# A nanobody against NrdH-redoxin

An arginine on a helix of the target stands out at this site: in the starting model it meets both a tyrosine from the binder's CDR1 loop and an aspartate from CDR3, while CDR2 lies against the neighbouring strands. The target is NrdH-redoxin from the Nitrospinae/Tectomicrobia group, and the binder is a nanobody (VHH). All structures and outcomes here are computed, and none comes from an experiment.

Target sequence: MPPTLVLYTRRECRLCEEAKAQLRAQFPRLPVEEVDVDADPALAARHGVEVPVAFLGGVKAFKYRLDPARLRRLLAGG

Starting binder: QVQLVESGGGLVQPGRSLRLSCAASGYTFRYYEMAWYRQAPGKQRELVASIYPKGRTNYADSVKGRFTISRDNGKNTVYLQMNSLKPEDTAVYYCNVLPDSYWGQGTQVTVSS

In silico complex, binder last:
């Protein structure tokens, strides 16, 4: 079973919307679980200036802007 | 301060079951991937199972169909139900919050006649 990308975002975030759109377009079969950092003040304090940020299996796949080449390498196991 | 406490390990015969628990304090894990790892003597620590913030799960091939990861967000606790245990499952089991890599002391599981 393929790993799931965990994507941390917040509301009113242009970069977050761009990253989500690029993920849907370029990785349509990749499971993505989006976490809204505004759902909890402590989560917002920790991540609020560093969204969007995405992790695959605990490894940072990208921050701010999608890196398709790196994400493909992580998905390929290397 | 974050603390993870694993429990539920023990010595059991092959074919039996154990349920491991991982209680977190100082940290609300519901927003993060949680994982169980294990390390057998002389081997590298390996991923056993993950559970994602919205509940999707992932398993190592060696445990698929036998182990089930779950979480109770109200208790800030993650579980690993281990059925049909084999001697090869003998290891220290650790839970971990990803990506921050907080680790507990682990809980020993020994499967032996």
């Amino acid at each position: 079973m393929p790993p799931t990308l965990v994507l941390y975002t917040r509301r009113e975030c242009r970069l977050c919307e761009e990253a989500k759109a690029q993920l849907r377009a370029q990785f349509p079969r990749l499971p993505v679980e989006e976490v809204d950092v505004d759902a909890d003040p402590a989560l917002a304090a920790r991540h609020g200036v560093e969204v969007p940020v995405a992790f695959l299996g605990g490894v940072k796949a990208f921050k701010y802007r999608l890196d398709p080449a790196r994400l493909r390498r992580l998905l390929a196991g290397g | 301060q974050v603390q993870l406490v694993e429990s539920g390990g023990g010595l059991v015969q092959p074919g039996r079951s154990l349920r491991l628990s991982c209680a977190a304090s100082g940290y609300t894990f519901r927003y993060y991937e949680m994982a169980w790892y294990r390390q057998a003597p002389g081997k590298q620590r390996e991923l056993v199972a993950s559970i994602y913030p919205k509940g999707r799960t992932n398993y190592a091939d060696s445990v698929k169909g036998r182990f089930t990861i779950s979480r109770d967000n109200g208790k800030n606790t993650v579980y690993l139900q281990m059925n049909s245990l084999k001697p090869e499952d003998t290891a220290v089991y650790y839970c971990n919050v990803l990506p921050d890599s907080y680790w507990g002391q682990g809980t020993q599981v020994t499967v032996s006649s």

Numbering runs sequentially along each chain and follows no antibody scheme. Each step mutates the running best, initially the starting binder, and is compared with it.

## 1. R56H

Binder Arg56, in CDR2, lies against target Thr4 and Pro31, hydrogen-bonding to Thr4 and, through its backbone, to Glu33. Binding with R56H is predicted to worsen sharply. No reliable pose emerges, but histidine may be too short to replace arginine's contacts.

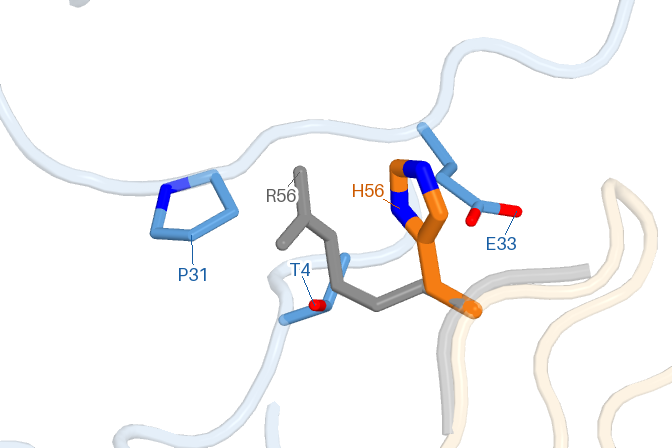
R56H overlaid on the earlier pose, with the old side chain gray, the new one orange, and target Thr4, Pro31 and Glu33 blue. In every panel, a dashed line is a polar contact in that particular model; the discussion ignores those that don't recur across predictions.

## 2. R56K and N58E

Both mutations fall in CDR2, where Arg56 bonds to target Thr4 and Asn58 grazes target Met1 and Pro3. Should the binder carry both, its affinity is expected to fall. The variant's placement is uncertain, and neither mutation can be blamed alone.

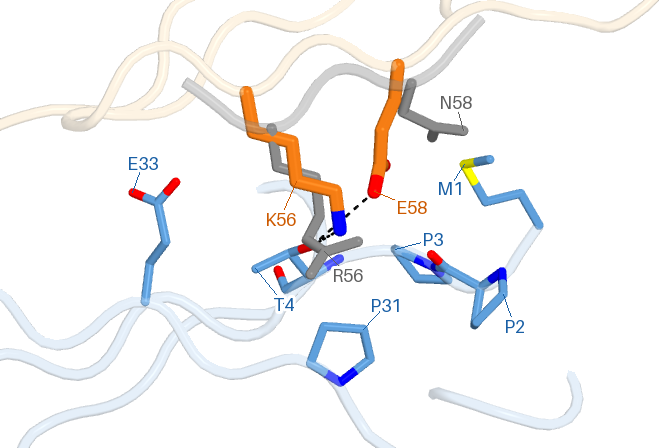
R56K and N58E near target Met1, Pro3, Thr4, Pro31 and Glu33.

## 3. Y27L and K54R

CDR1's Tyr27 brushes target Arg46, while CDR2's Lys54 rests on target Glu33 and hydrogen-bonds to it and to the Glu34 backbone. The variant is computed to be strongly affinity-lowering. Without a dependable structure, contacts cannot explain the loss.

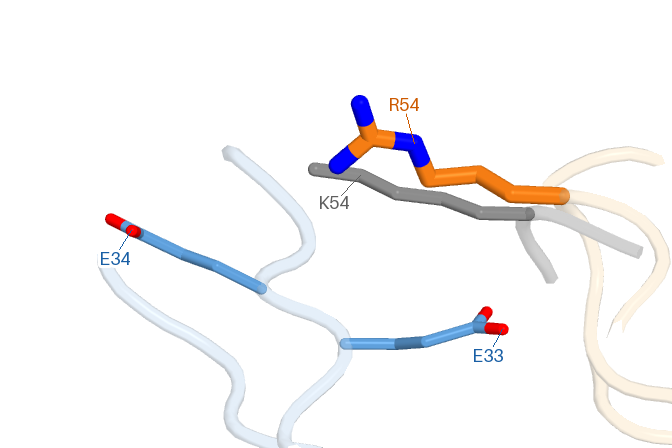
K54R overlaid on the earlier pose, beside target Glu33 and Glu34.

## 4. Y52D

CDR2's Tyr52 covers target Thr4 and Val6 and hydrogen-bonds to the Thr4 backbone. The Y52D variant is predicted to lose affinity. Its pose is unresolved; aspartate probably sacrifices ring packing and brings a negative charge near target Glu33.

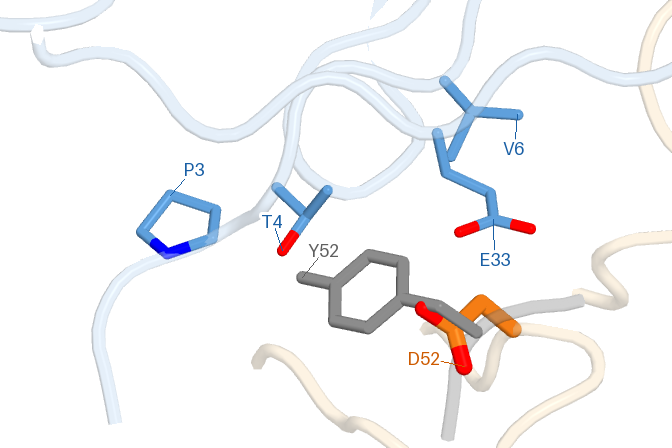
Y52D with target Pro3, Thr4, Val6 and Glu33.

## 5. Y27I

Binder Tyr27, in glancing contact with target Arg46, becomes isoleucine. In this variant, modelled recognition of the target is much poorer. No clear pose results, and so light a contact hardly explains the drop. The ring may help shape CDR1.

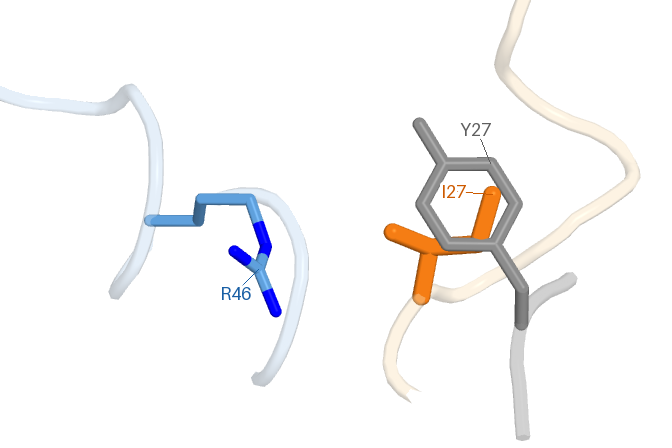
Y27I beside target Arg46.

## 6. R56Y

Tyrosine replaces binder Arg56, which touches target Thr4, Pro31 and Glu33. Predicted binding with R56Y worsens greatly. The complex cannot be modelled reliably, but together with R56H this suggests that rings substitute poorly for a long, flexible cation.

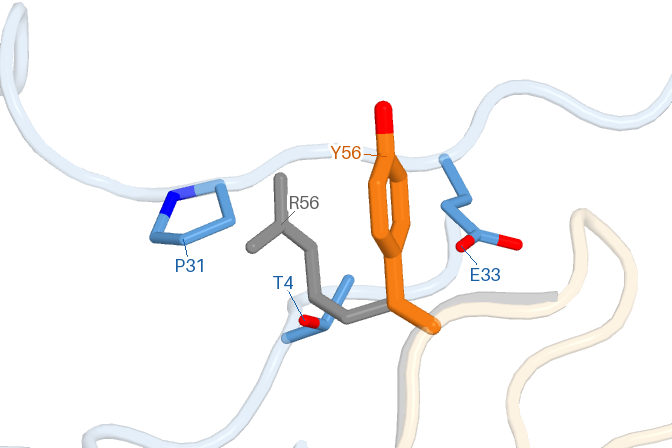
R56Y overlaid on the earlier pose, with target Thr4, Pro31 and Glu33.

## 7. Y32K

CDR1's Tyr32 nestles against target Tyr8, Leu43 and Arg46, hydrogen-bonding to the last. Should the binder carry Y32K, its computed affinity falls steeply. Its contacts are uncertain, though lysine plausibly loses aromatic packing and repels the arginine.

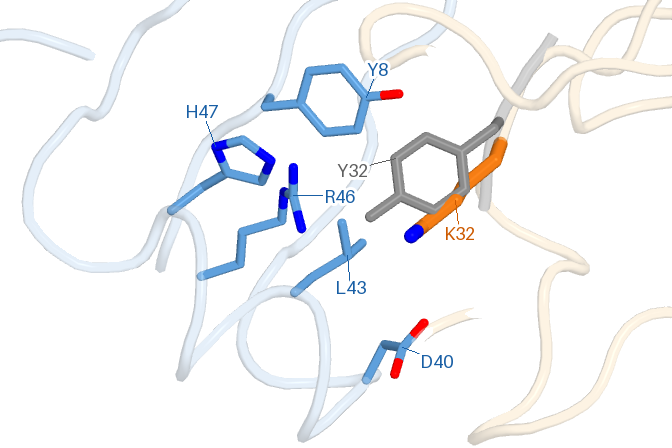
Y32K among target Tyr8, Asp40, Leu43, Arg46 and His47.

## 8. P53F and D100R

CDR2's Pro53 sits on target Val6 and Val35, and CDR3's Asp100 forms a salt bridge with target Arg46. The pair is predicted to be strongly affinity-lowering. No trustworthy pose is found. Crowding by phenylalanine, charge reversal opposite Arg46, or both could be responsible.

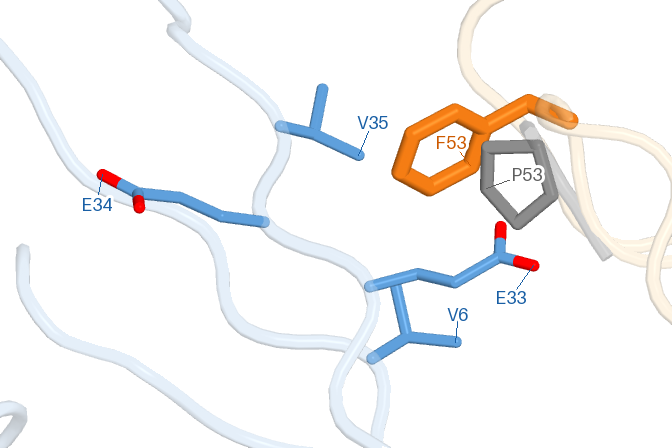
P53F overlaid on the earlier pose, with target Val6, Glu33, Glu34 and Val35.

## 9. N58H

Binder Asn58 only skims target Met1 and Pro3. The N58H variant is expected to lose much of its affinity. Its placement is unclear, but a rigid ring may fit badly beside the target's N-terminus.

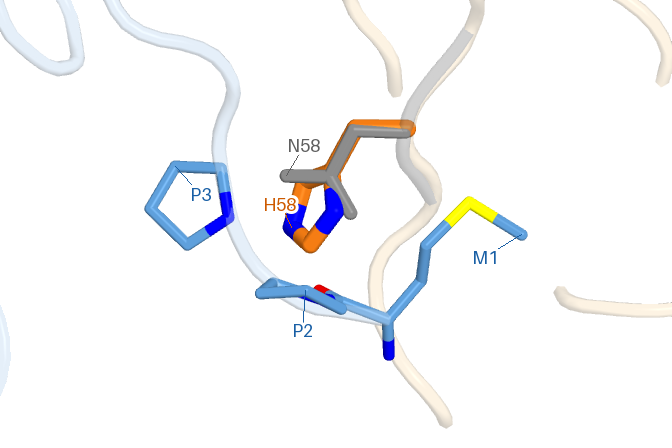
N58H overlaid on the earlier pose, near target Met1, Pro2 and Pro3.

## 10. T57V

CDR2's Thr57 has no lasting contact with the target. In the T57V variant, predicted recognition is poorer. There is no firm pose, and interface contacts offer no explanation.

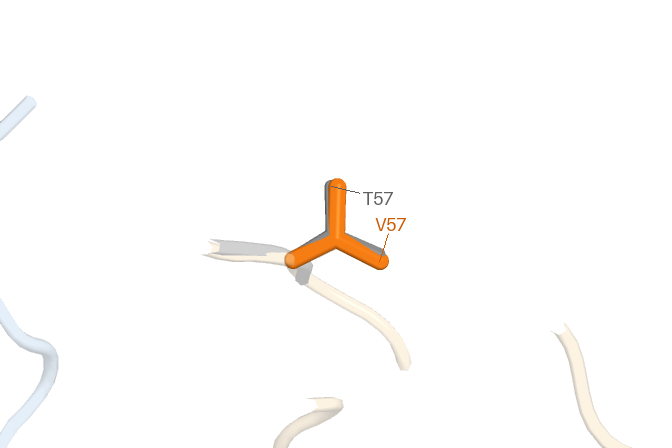
T57V overlaid on the earlier pose, with no target residue close enough to draw.

## 11. N58V

Valine replaces binder Asn58, at the fringe of target Met1 and Pro3. Binding with N58V is predicted to hold, and the running best stays unchanged. Valine rests against Met1, suggesting that a compact nonpolar group is tolerated here.

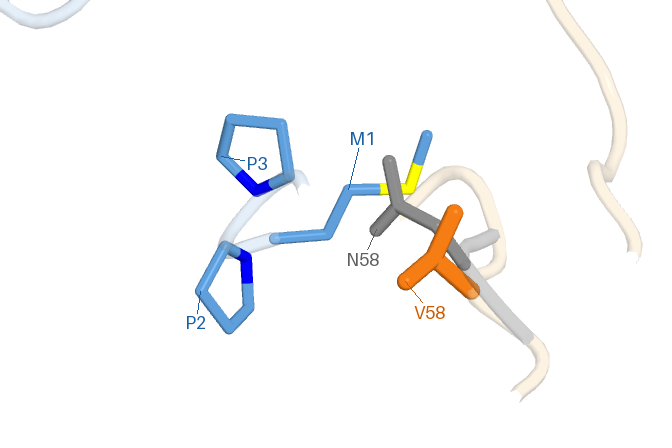
N58V near target Met1, Pro2 and Pro3.

## 12. K54R

Binder Lys54 lies along target Glu33, bonds to it through its own backbone, and also bonds to the target's Glu34 backbone. Should the binder carry K54R, its affinity is predicted to rise, making this the running best.

Arginine keeps the Glu33 contacts but not the Glu34 bond. Binder Tyr52 now also touches Glu33, while binder Arg56 loses its bond to target Thr4. Closer packing around the glutamate may explain the gain, which also points to Y27L as the liability in step 3.

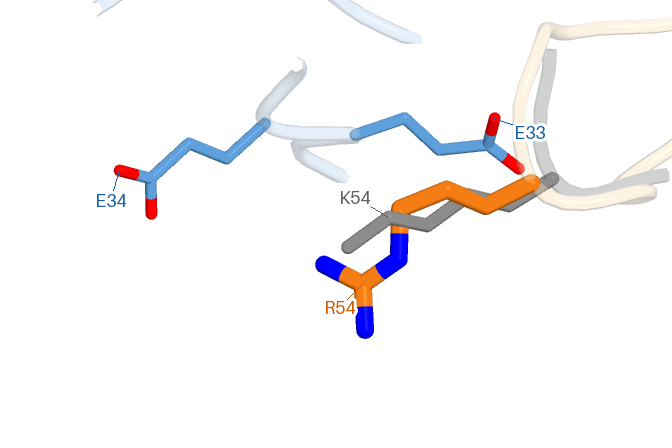
K54R beside target Glu33 and Glu34.

## 13. P53S and R56T

Binder Pro53 covers target Val6 and Val35, while binder Arg56 reaches target Thr4, Pro31 and Glu33. The variant is modelled as severely affinity-lowering. It has no convincing pose. Small polar residues could lose packing at either position, and their effects cannot be separated.

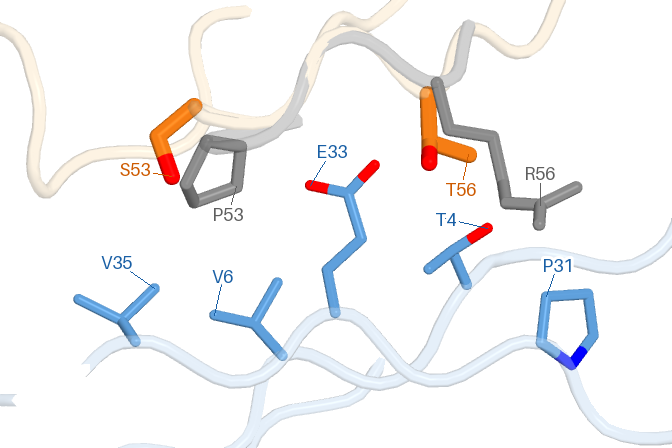
P53S and R56T overlaid on the earlier pose, with target Thr4, Val6, Pro31, Glu33 and Val35.

## 14. Y52F

Binder Tyr52 contacts target Thr4, Val6 and Glu33 and hydrogen-bonds to the Thr4 backbone. The Y52F variant is predicted to lose affinity. Phenylalanine preserves the packing but lacks the hydroxyl, so the missing bond is the likely cost.

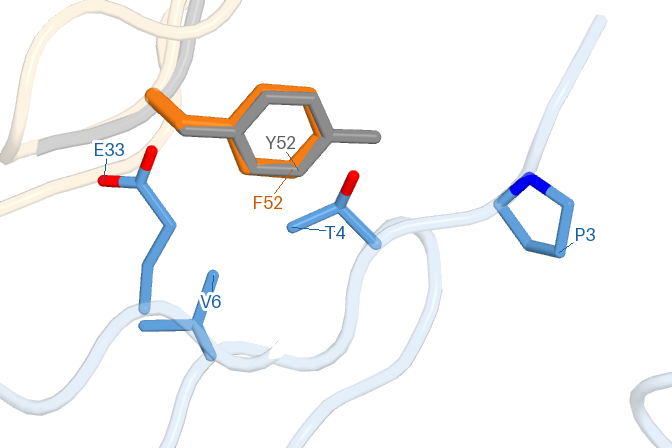
Y52F with target Pro3, Thr4, Val6 and Glu33.

## 15. N58A

In the running best, Asn58 leans on target Met1. In the N58A variant, computed recognition is better, and the mutation is carried forward with K54R.

Alanine keeps the Met1 contact. Elsewhere, binder Tyr32 regains a hydrogen bond to target Arg46, and binder Tyr52 loses its bond to the target's Thr4 backbone. The smaller side chain may let the nanobody settle differently.

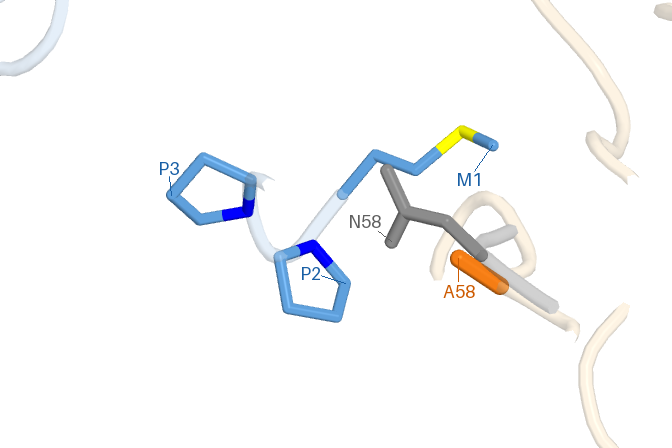
N58A near target Met1, Pro2 and Pro3.

## 16. Y32G

Binder Tyr32 fits against target Tyr8 and Leu43 and bonds to target Arg46. Binding with Y32G is expected to worsen markedly. Glycine scarcely reaches Tyr8, binder Tyr27 loses a hydrogen bond it had formed with Arg46, and binder Tyr31 leaves target Val35. The ring appears to support its CDR1 neighbours as well as making its own contacts.

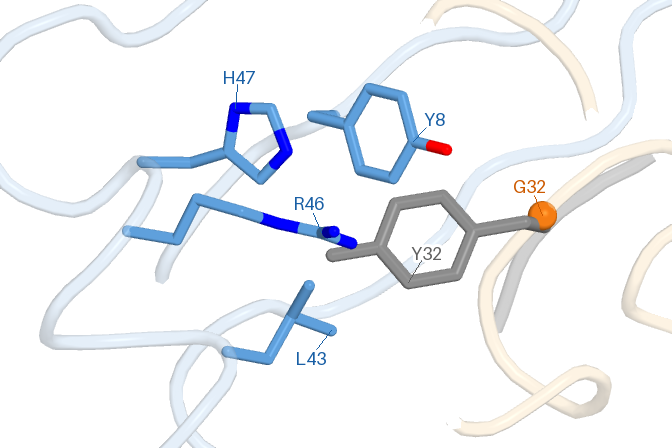
Y32G with target Tyr8, Leu43, Arg46 and His47.

## 17. Y31W and Y52F

CDR1's Tyr31 lies on target Val35, Asp40 and Leu43, with its backbone bonded to target Tyr8. Binder Tyr52 covers target Thr4, Val6 and Glu33. Should the binder carry both mutations, its predicted affinity rises, and both join the running best.

Trp31 retains the old contacts, extends to target Ala39 and hydrogen-bonds to Asp40. Phe52 packs as before, while binder Tyr32 parts from target Arg46. The larger indole plausibly helps, and Y52F may cost less now that the Thr4 bond is already gone, but neither contribution is isolated.

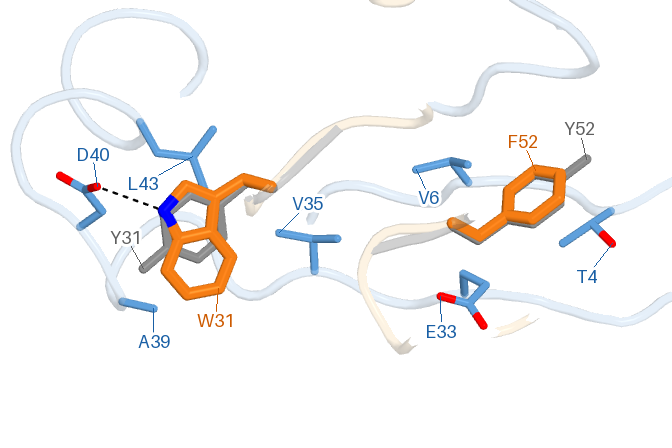
Y31W and Y52F with target Thr4, Val6, Glu33, Val35, Ala39, Asp40 and Leu43.

## 18. Y27M and Y32K

Binder Tyr27 now lies against target Arg46 and hydrogen-bonds to it, while binder Tyr32 contacts target Tyr8 and Leu43. The variant is computed to be heavily affinity-lowering. Its pose is indeterminate, but the loss echoes the earlier removals of either ring.

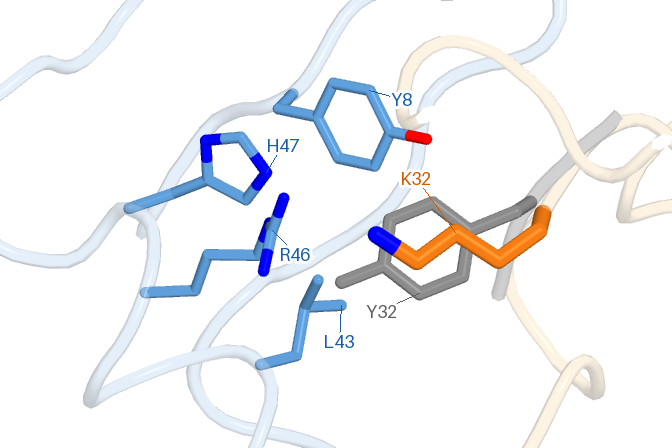
Y32K with target Tyr8, Leu43, Arg46 and His47.

## 19. W31Y and P99G

Binder Trp31 spans target Val35, Ala39, Asp40 and Leu43, and CDR3's Pro99 rests on target Phe55 and Gly58. The variant is predicted to lose a great deal of affinity.

Tyr31 gives up the Ala39 contact and the Asp40 bond, and Gly99 hardly meets Gly58. Binder Leu98 picks up target Gly57, but binder Asp100 loses its salt bridge to target Arg46. A smaller ring and a looser CDR3 may both contribute.

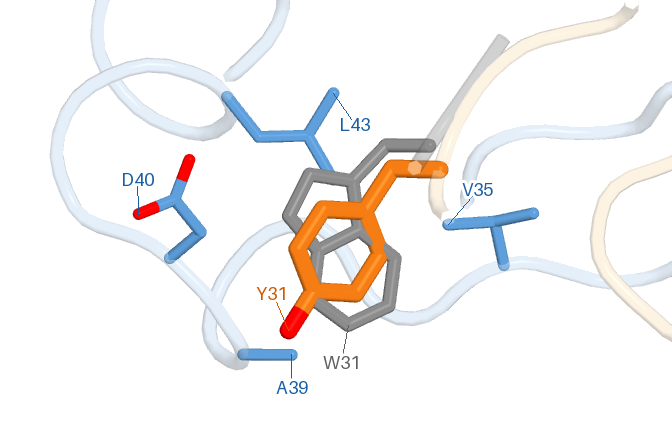
W31Y with target Val35, Ala39, Asp40 and Leu43.

## The resulting design

The overall best comes from step 17 and carries Y31W, Y52F, K54R and N58A. It is predicted to bind far better than the starting binder, with moderate confidence in the modelled interface.

Final binder: QVQLVESGGGLVQPGRSLRLSCAASGYTFRWYEMAWYRQAPGKQRELVASIFPRGRTAYADSVKGRFTISRDNGKNTVYLQMNSLKPEDTAVYYCNVLPDSYWGQGTQVTVSS

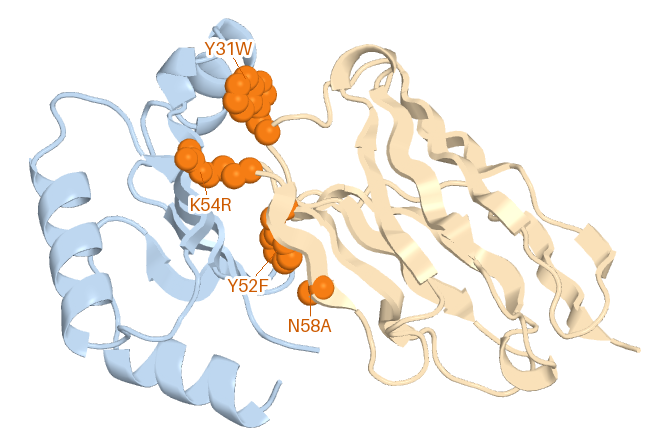
The final complex, with the target pale blue, the binder pale orange and the mutated side chains as orange spheres.

## What this target wants

In CDR1, the predictions favor aromatic residues: Tyr27 against target Arg46, Tyr32 on target Tyr8 and Leu43, and Trp31, tested alongside Phe52, spanning target Val35 and the helix around Asp40.

In CDR2, they favor an aromatic at 52 and proline at 53 over target Val6, arginines at 54 and 56 around target Glu33, and a small nonpolar residue at 58, which joins framework Leu47 against target Met1. In CDR3, the best model keeps Leu98 and Pro99 on target Gly58, Pro99 also on target Phe55, and an acidic Asp100 opposite target Arg46. The evidence for binder positions 53, 99 and 100 comes only from paired mutations.

The predictions argue against removing the CDR1 rings, placing aspartate at 52 or histidine at 58, replacing Arg56 or swapping Thr57 for valine, and dropping the hydroxyl at 52 while it still makes a hydrogen bond.